Designing a minibinder against an ArsR family transcriptional regulator

The target was an ArsR family transcriptional regulator from Desulfovibrionaceae.

Target sequence: MSKHYPEEVTESLRLHVLRSLVEVGGTTNDSILLTRAHKYAFESFGRDRFRAELRWMERNGLIEFKQIEDSDCYRVELLDYGNDVCHGREMLDGVQNPMLRR

Starting minibinder: NRLSRVIKERGGGITEEDLEDHVVMMAEEKAEKEGPLSEEKMREVAKKHLRQASAINLGGLPEEIIDKLTELFLKRMKEVLAERAQ

The two are predicted to dock like this:
């Protein structure tokens, strides 16, 4: 028996991450992104689940997601495609459409 | 004031509030995972973590700022541990 998070919540989280990356200047660590997500509306996402979503975003070309050697910190960098998806210039199934919500 | 200038020069759009909230969240996570520790050990954990976390975006923080954030980290960690002891 498995539980699924609603897909629309996950898609909203992914858009929020992209927007956060734009707001912070394109690069930050995963802990700052998680903090911002918790303050916004995503308190239910623990660190492991949040990192799984960042890995999904990396697999889809939105970000780079790299662990810093011998630390519990990850560097997260917004890629051009992620910036385009964030601003509605491109569309990706799995990320909330920014143009539908303004 | 000094932290705000370092962040403005090195952090892109990261705010002082972002950094302080990050510190609080990490303290909560460490308290949950590690449980009770001596104050000396808590301070050691906090400083190590803060130096590692600040290097990614800020090129490292002055020790004065690390000390200030360490006290915030310790304060929150102690609060969580006290709540759990209930």

All the structures and binding outcomes below were computed, and none came from a measurement.

Trial 1. M25E was predicted to impair binding relative to the starting design, which served as the first reference. Met25, in the binder's second helix, had rested against the target's Leu34, Thr35 and His38. With glutamate there, the complex could not be modelled reliably, so the new contacts were unknown. A charge was probably a poor substitute for a greasy side chain beside that leucine.

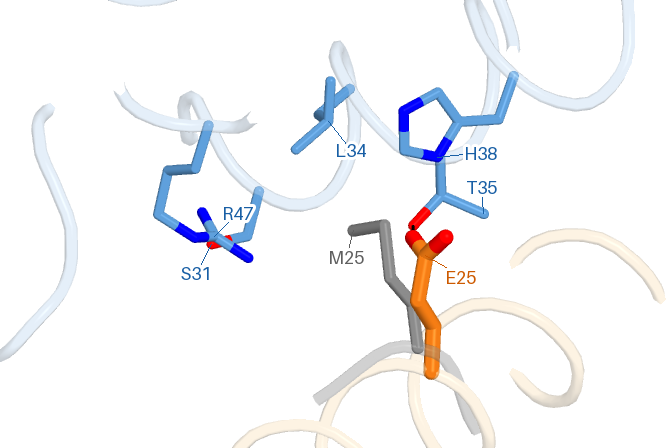
M25E near target Ser31, Leu34, Thr35, His38 and Arg47, with the old side chain gray, the new one orange and target residues blue. The close-ups each come from a single predicted structure, whose polar contacts are dashed; some don't hold up in repeat predictions, and the text doesn't count them.

Trial 2. E17P also reduced predicted binding. The binder's Glu17, early in the second helix, had formed a salt bridge with target Lys39, and the proline variant gave no trustworthy docking arrangement. Proline removes the charge, but it also restricts the backbone and lacks an amide hydrogen, so the trial could not separate the lost bridge from a disturbed helix.

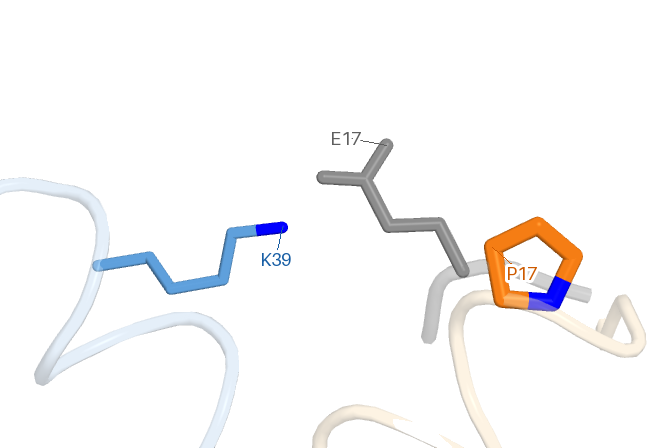
E17P beside target Lys39.

Trial 3. With D21S, predicted binding was essentially unchanged, and the reference stayed. Asp21, a turn further along the same binder helix, had leaned on target Thr35 and paired with Lys39. Serine only grazed those residues, and binder Ile14 also lost its contact with target Ile32. The aspartate's salt bridge appeared dispensable, perhaps because exposed ion pairs gain little over interacting with water.

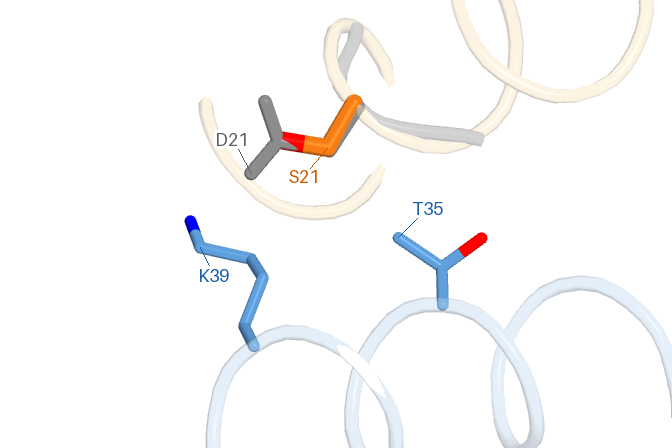
D21S with target Thr35 and Lys39.

Trial 4. H22S was predicted to strengthen binding greatly and became the reference. Serine sat against target Ser31 and Ile32, just as histidine had, so the differences lay elsewhere. Binder Asp18 gained a salt bridge to target Lys39, the backbone of binder Ala53 hydrogen-bonded to target Asn29, and binder Ile56 gained target Thr28 while leaving Cys73. A backbone hydrogen bond between binder Gly13 and target Val24 disappeared. Plausibly, removing the bulky ring let the binder settle more comfortably against the target helix.

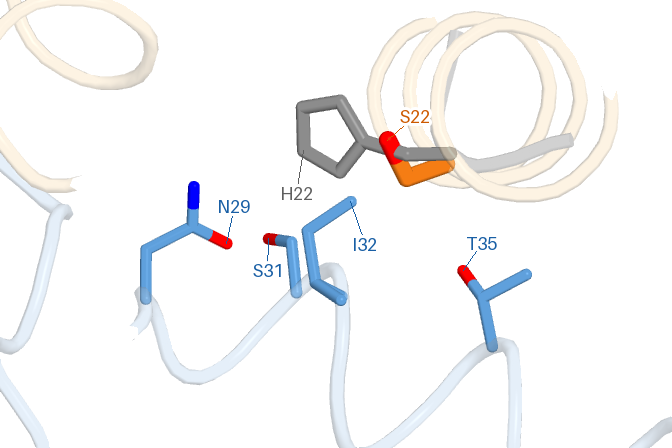
H22S among target Asn29, Ser31, Ile32 and Thr35.

Trial 5. The predicted effect of L19Q was strongly negative. Both leucine and glutamine, in the binder's second helix, merely brushed target Ile32. Nearby, binder Asp18 stopped resting on target Arg36, and the links from binder Lys30 to target Asp72 and binder Ala53 to target Asn29 were lost. New contacts, including a hydrogen bond from binder Ser22 to target Ser31, did not compensate. Leu19 may have supported the binder's own fold, since its direct contact explained little.

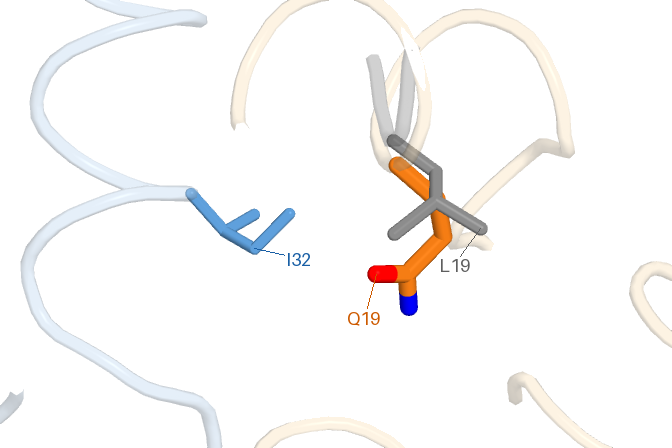
L19Q near target Ile32.

Trial 6. D21Y underperformed the reference in silico. Tyrosine gave up the salt bridge to target Lys39, lay against target Thr35 and His38, and hydrogen-bonded to the histidine. Meanwhile, binder Ser22 came away from target Ser31 and Ile32, and binder Asp18 no longer lay against target Arg36. Because serine had been tolerated at position 21, the likelier problem was the large ring making its own contacts at its neighbours' expense.

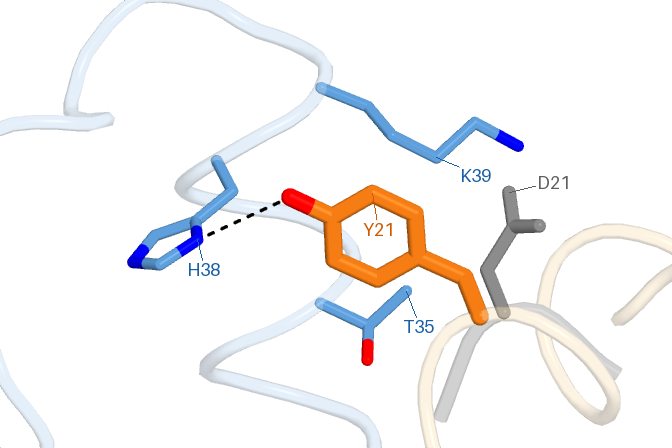
D21Y with target Thr35, His38 and Lys39.

Trial 7. D21N left predicted binding about the same and was not adopted. Asparagine touched target Thr35 but had no salt bridge to Lys39. Elsewhere, binder Glu29 paired with target Arg51, although binder Lys33 brought a like charge near that arginine, and binder Ala53 lost its hydrogen bond to target Asn29. Together, the variants suggested that modest size mattered more than charge at binder position 21.

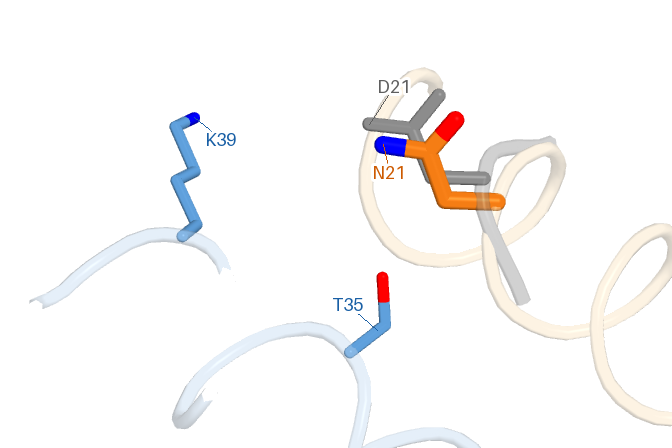
D21N beside target Thr35 and Lys39.

Trial 8. M26F was predicted to weaken binding. Met26, in the binder's second helix, had been only loosely in touch with target Ser31, Arg47 and Asp72. Phenylalanine pressed against Asp72, and that aspartate's salt bridge with binder Lys30 was lost. Binder Ser22 also parted from target Ile32, and binder Met25 from target His38. A rigid ring may have fitted this polar spot less well than flexible methionine.

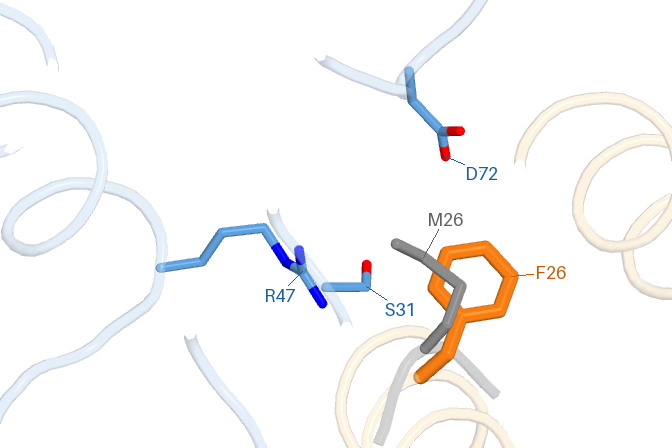
M26F among target Ser31, Arg47 and Asp72.

Trial 9. Predicted binding fell sharply with D18S. Asp18, in the binder's second helix, had lain against target Arg36 and formed salt bridges with both Arg36 and Lys39. Serine kept none of this and only skimmed target Ile32 and Thr35, while the bond from binder Ala53 to target Asn29 also went. Short and neutral, serine seemed unable to engage the basic patch.

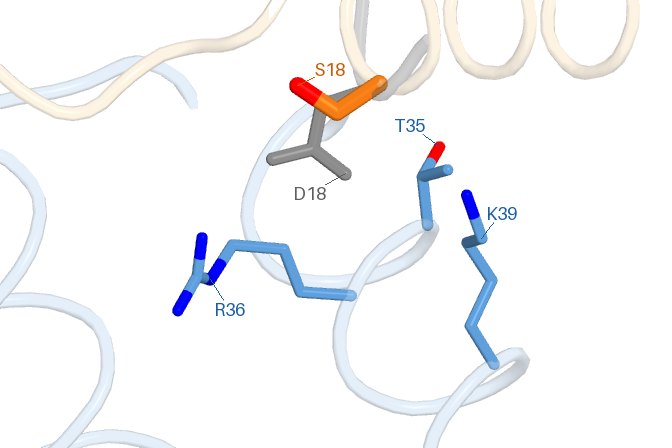
D18S with target Thr35, Arg36 and Lys39.

Trial 10. D18N was predicted to impair binding as well, though less severely than serine. Asparagine still lay against target Arg36 and hydrogen-bonded to it, but could not form salt bridges. Binder Asp21 also lost its pairing with target Lys39, while the backbone of binder Gly13 gained a hydrogen bond to Arg36. Since asparagine has nearly the shape of aspartate, the comparison suggested that both shape and negative charge counted at position 18.

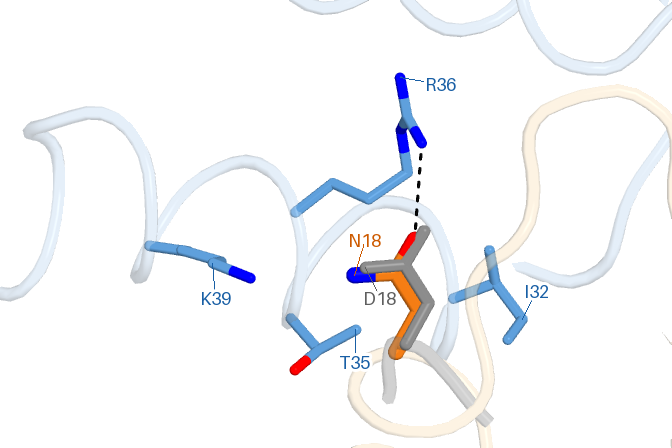
D18N among target Ile32, Thr35, Arg36 and Lys39.

Trial 11. G11W had a negative predicted effect. In this binder loop, tryptophan made no more than the glancing contact with target Val24 that glycine had made. Binder Met26 gained target Ser31, and binder Ala53 lost its hydrogen bond to target Asn29. These changes did not clearly explain the result, though the loop may have needed glycine's backbone freedom.

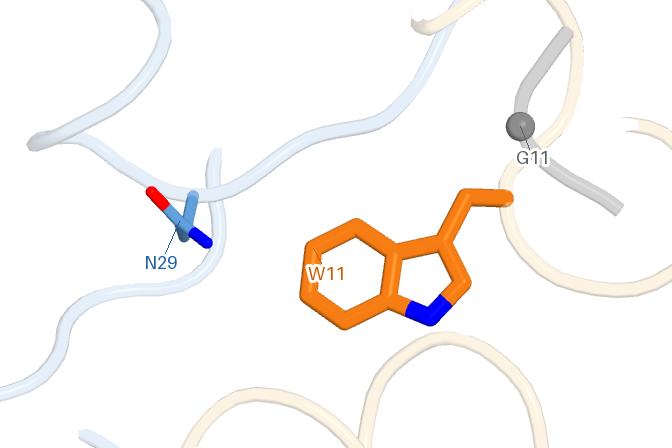
G11W, with target Asn29 drawn.

Trial 12. E17M outperformed the reference in silico and was carried forward alongside H22S. Glutamate had both rested on target Lys39 and paired with its charge, whereas methionine hardly reached it. Binder Asp21, Met26 and Gln52 gained contacts with target Thr35, Cys73 and Asn29, respectively. The salt bridges from binder Asp18 to target Lys39 and binder Lys30 to target Asp72 were lost, as was binder Met25's contact with target His38. The gain had no obvious local cause. Methionine suits helices, however, and the earlier proline result now looked more like a backbone problem than a missing charge.

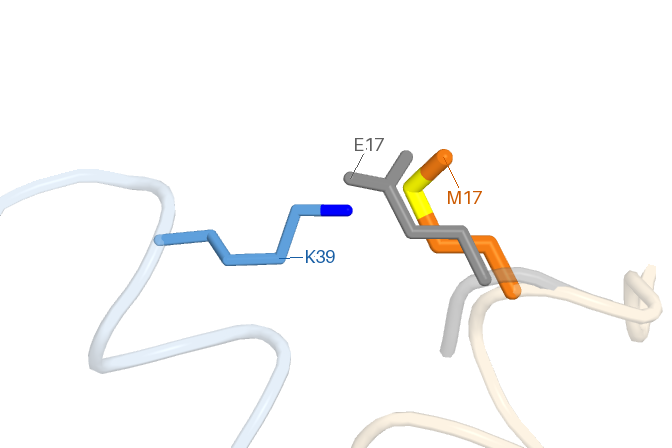
E17M near target Lys39.

Trial 13. E34K was predicted to weaken binding substantially. Neither glutamate nor lysine at this position in the binder's second helix made a lasting contact with the target. Binder Met25 even regained target His38, and binder Lys30 regained target Asp72, so the contacts did not account for the drop. Reversing the charge might have upset electrostatics within the binder or at longer range.

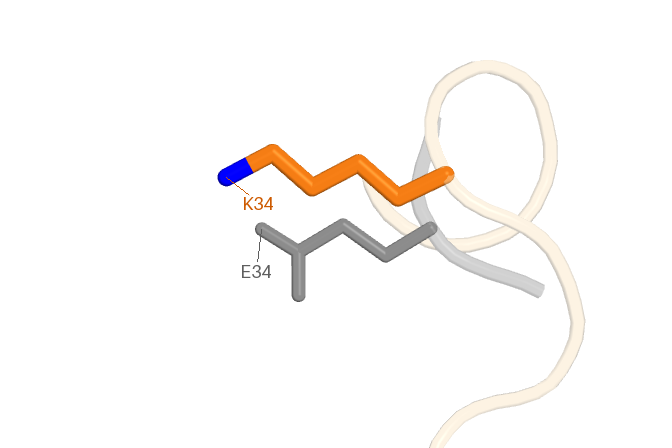
E34K, with no target residue close enough to be drawn.

Trial 14. M26G reduced predicted binding. In the current reference, binder Met26 lay against target Cys73, and glycine had no side chain to replace that contact. Binder Gln52 moved toward Cys73 and away from target Asn29 and Ile68, while binder Ile56 picked up Asn29. Glycine also tends to destabilize helices. With phenylalanine disfavored too, the position seemed to suit a flexible side chain of intermediate bulk.

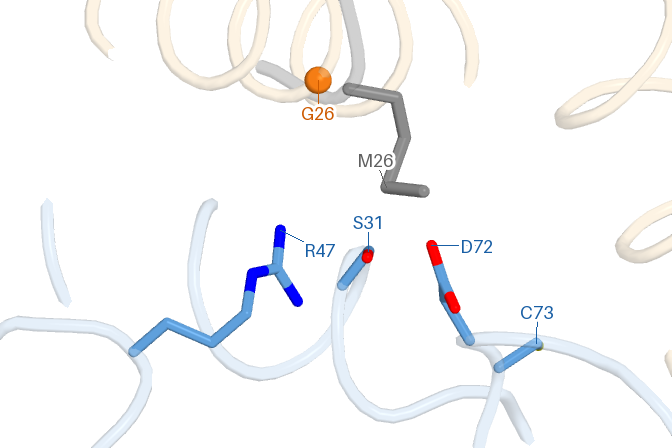
M26G among target Ser31, Arg47, Asp72 and Cys73.

Trial 15. G12A underperformed in silico. Gly12, in the binder loop, had hovered near target Glu23, Val24 and Gly25. Alanine formed a backbone-to-backbone hydrogen bond with Gly25, while binder Gln52 lost target Asn29. The new bond was not enough, possibly because even a methyl group restricted the shapes this glycine-rich loop could take.

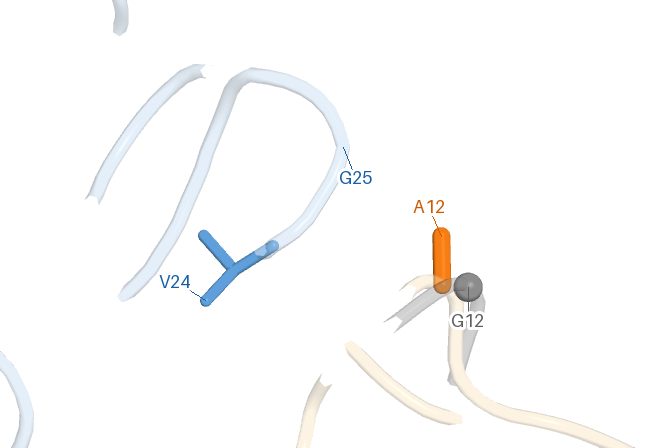
G12A beside target Val24 and Gly25.

Trial 16. The predicted effect of H49V was large and negative. His49, in the binder's third helix, had lightly touched target Asn29, Ser31 and Cys73, and valine made no persistent target contact. Binder Ser22 lost target Ser31 and Ile32, and binder Met26 lost target Cys73, despite some gains for binder Met25, Gln52 and Ile56. The histidine may have helped hold the neighbouring helix in place, a job for which short, branched valine would be poorly suited.

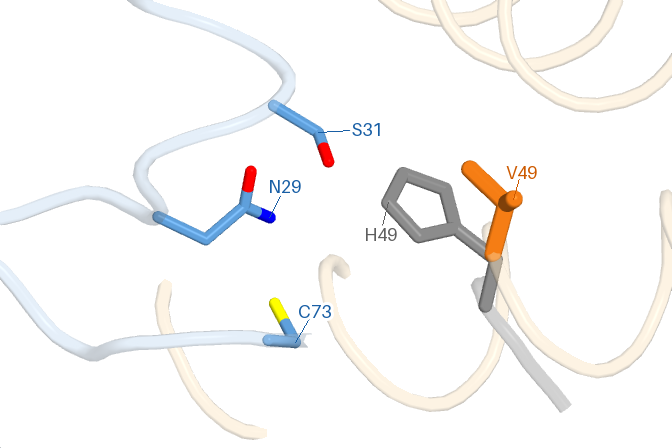
H49V with target Asn29, Ser31 and Cys73.

Trial 17. S22N was predicted to impair binding. Asparagine kept serine's contacts with target Ser31 and Ile32, added Thr35, and hydrogen-bonded to Ser31 and Thr35. However, binder Asp21 lost target Thr35, binder Met26 lost target Cys73, and binder Glu29 stopped resting on target Arg47. As with the original histidine, a side chain larger than serine probably hindered the fit of the rest of the helix, even when it made extra hydrogen bonds.

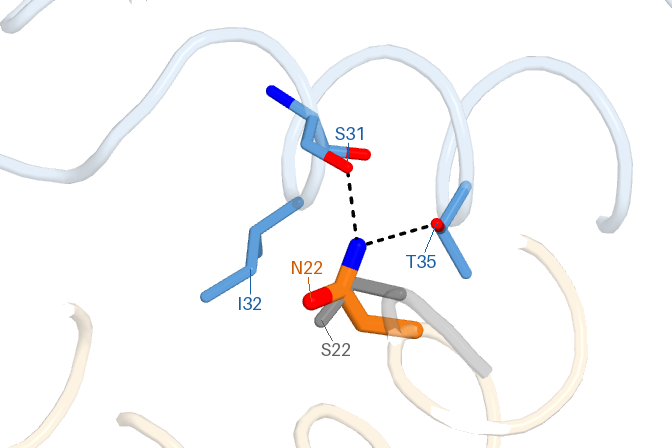
S22N against target Ser31, Ile32 and Thr35.

Trial 18. M25L improved predicted binding, and this design became the reference. Leucine retained methionine's contacts with target Leu34 and Thr35 and added Ser31, with no changes noted elsewhere. Its branched, nonpolar end probably covered this face of the target helix more snugly, and leucine has less flexibility to give up on binding than methionine.

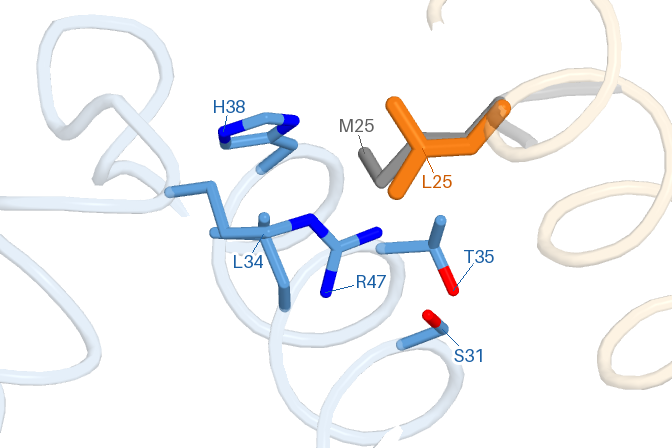
M25L among target Ser31, Leu34, Thr35, His38 and Arg47.

Trial 19. L25E was predicted to weaken binding greatly and was not kept. Glutamate replaced leucine's snug contacts with hydrogen bonds to target Thr35 and His38, and the binder shifted on the target. Binder Gly13 lost its backbone hydrogen bond to target Arg36, binder Asp18 left target Ile32, and binder Asp21 left Thr35. As in the first trial, the result suggested that this site needed a hydrophobic side chain.

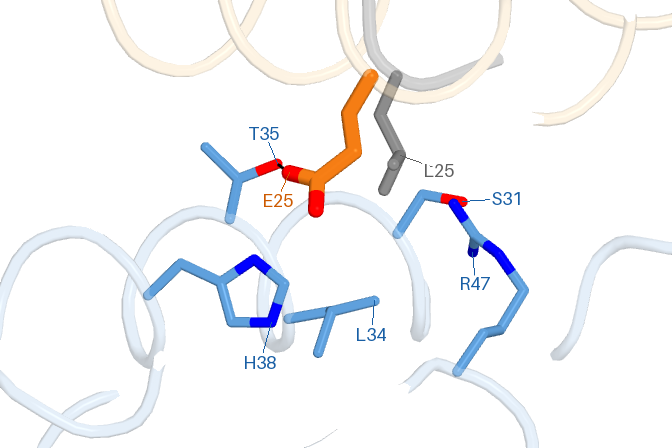
L25E among target Ser31, Leu34, Thr35, His38 and Arg47.

The best design overall came from trial 18 and carried E17M, H22S and M25L. Its predicted binding was far better than that of the starting design, and its interface was modelled with confidence.

Final sequence: NRLSRVIKERGGGITEMDLEDSVVLMAEEKAEKEGPLSEEKMREVAKKHLRQASAINLGGLPEEIIDKLTELFLKRMKEVLAERAQ

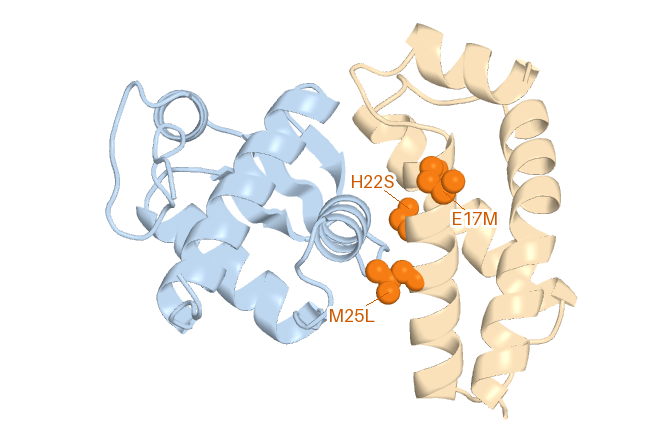
The whole final complex, with the target pale blue, the binder pale orange and the side chains that differ from the start as orange spheres.

For this target, the predictions favored a binder helix fitted closely along the target helix from Ser31 to Lys39. Three binder positions stood out: an aspartate at 18 to pair with target Arg36, a small serine at 22 against target Ser31 and Ile32, and a nonpolar leucine at 25 over target Ser31, Leu34 and Thr35. Binder position 21 accepted small polar residues with or without a charge, position 26 did best with methionine near target Cys73, and position 17 preferred methionine to a salt-bridging glutamate.

Other contacts in the final model were never tested by an edit. Binder Gly13 and Ile14 met target Arg36 and Val24, respectively, and binder Glu29 paired with target Arg47. From the third helix, binder Gln52 lay against target Ile68, while binder Ile56 and Asn57 engaged target Thr27 and Thr28.

The predictions argued against aromatic bulk at binder positions 21 and 26, residues larger than serine at 22, a neutral side chain at 18, glutamate at 25, and proline or glycine at the helical sites where they were tried. They also favored keeping the binder's Gly11, Gly12, Leu19, Glu34 and His49, whose replacements all fared worse even though the originals touched the target lightly or not at all.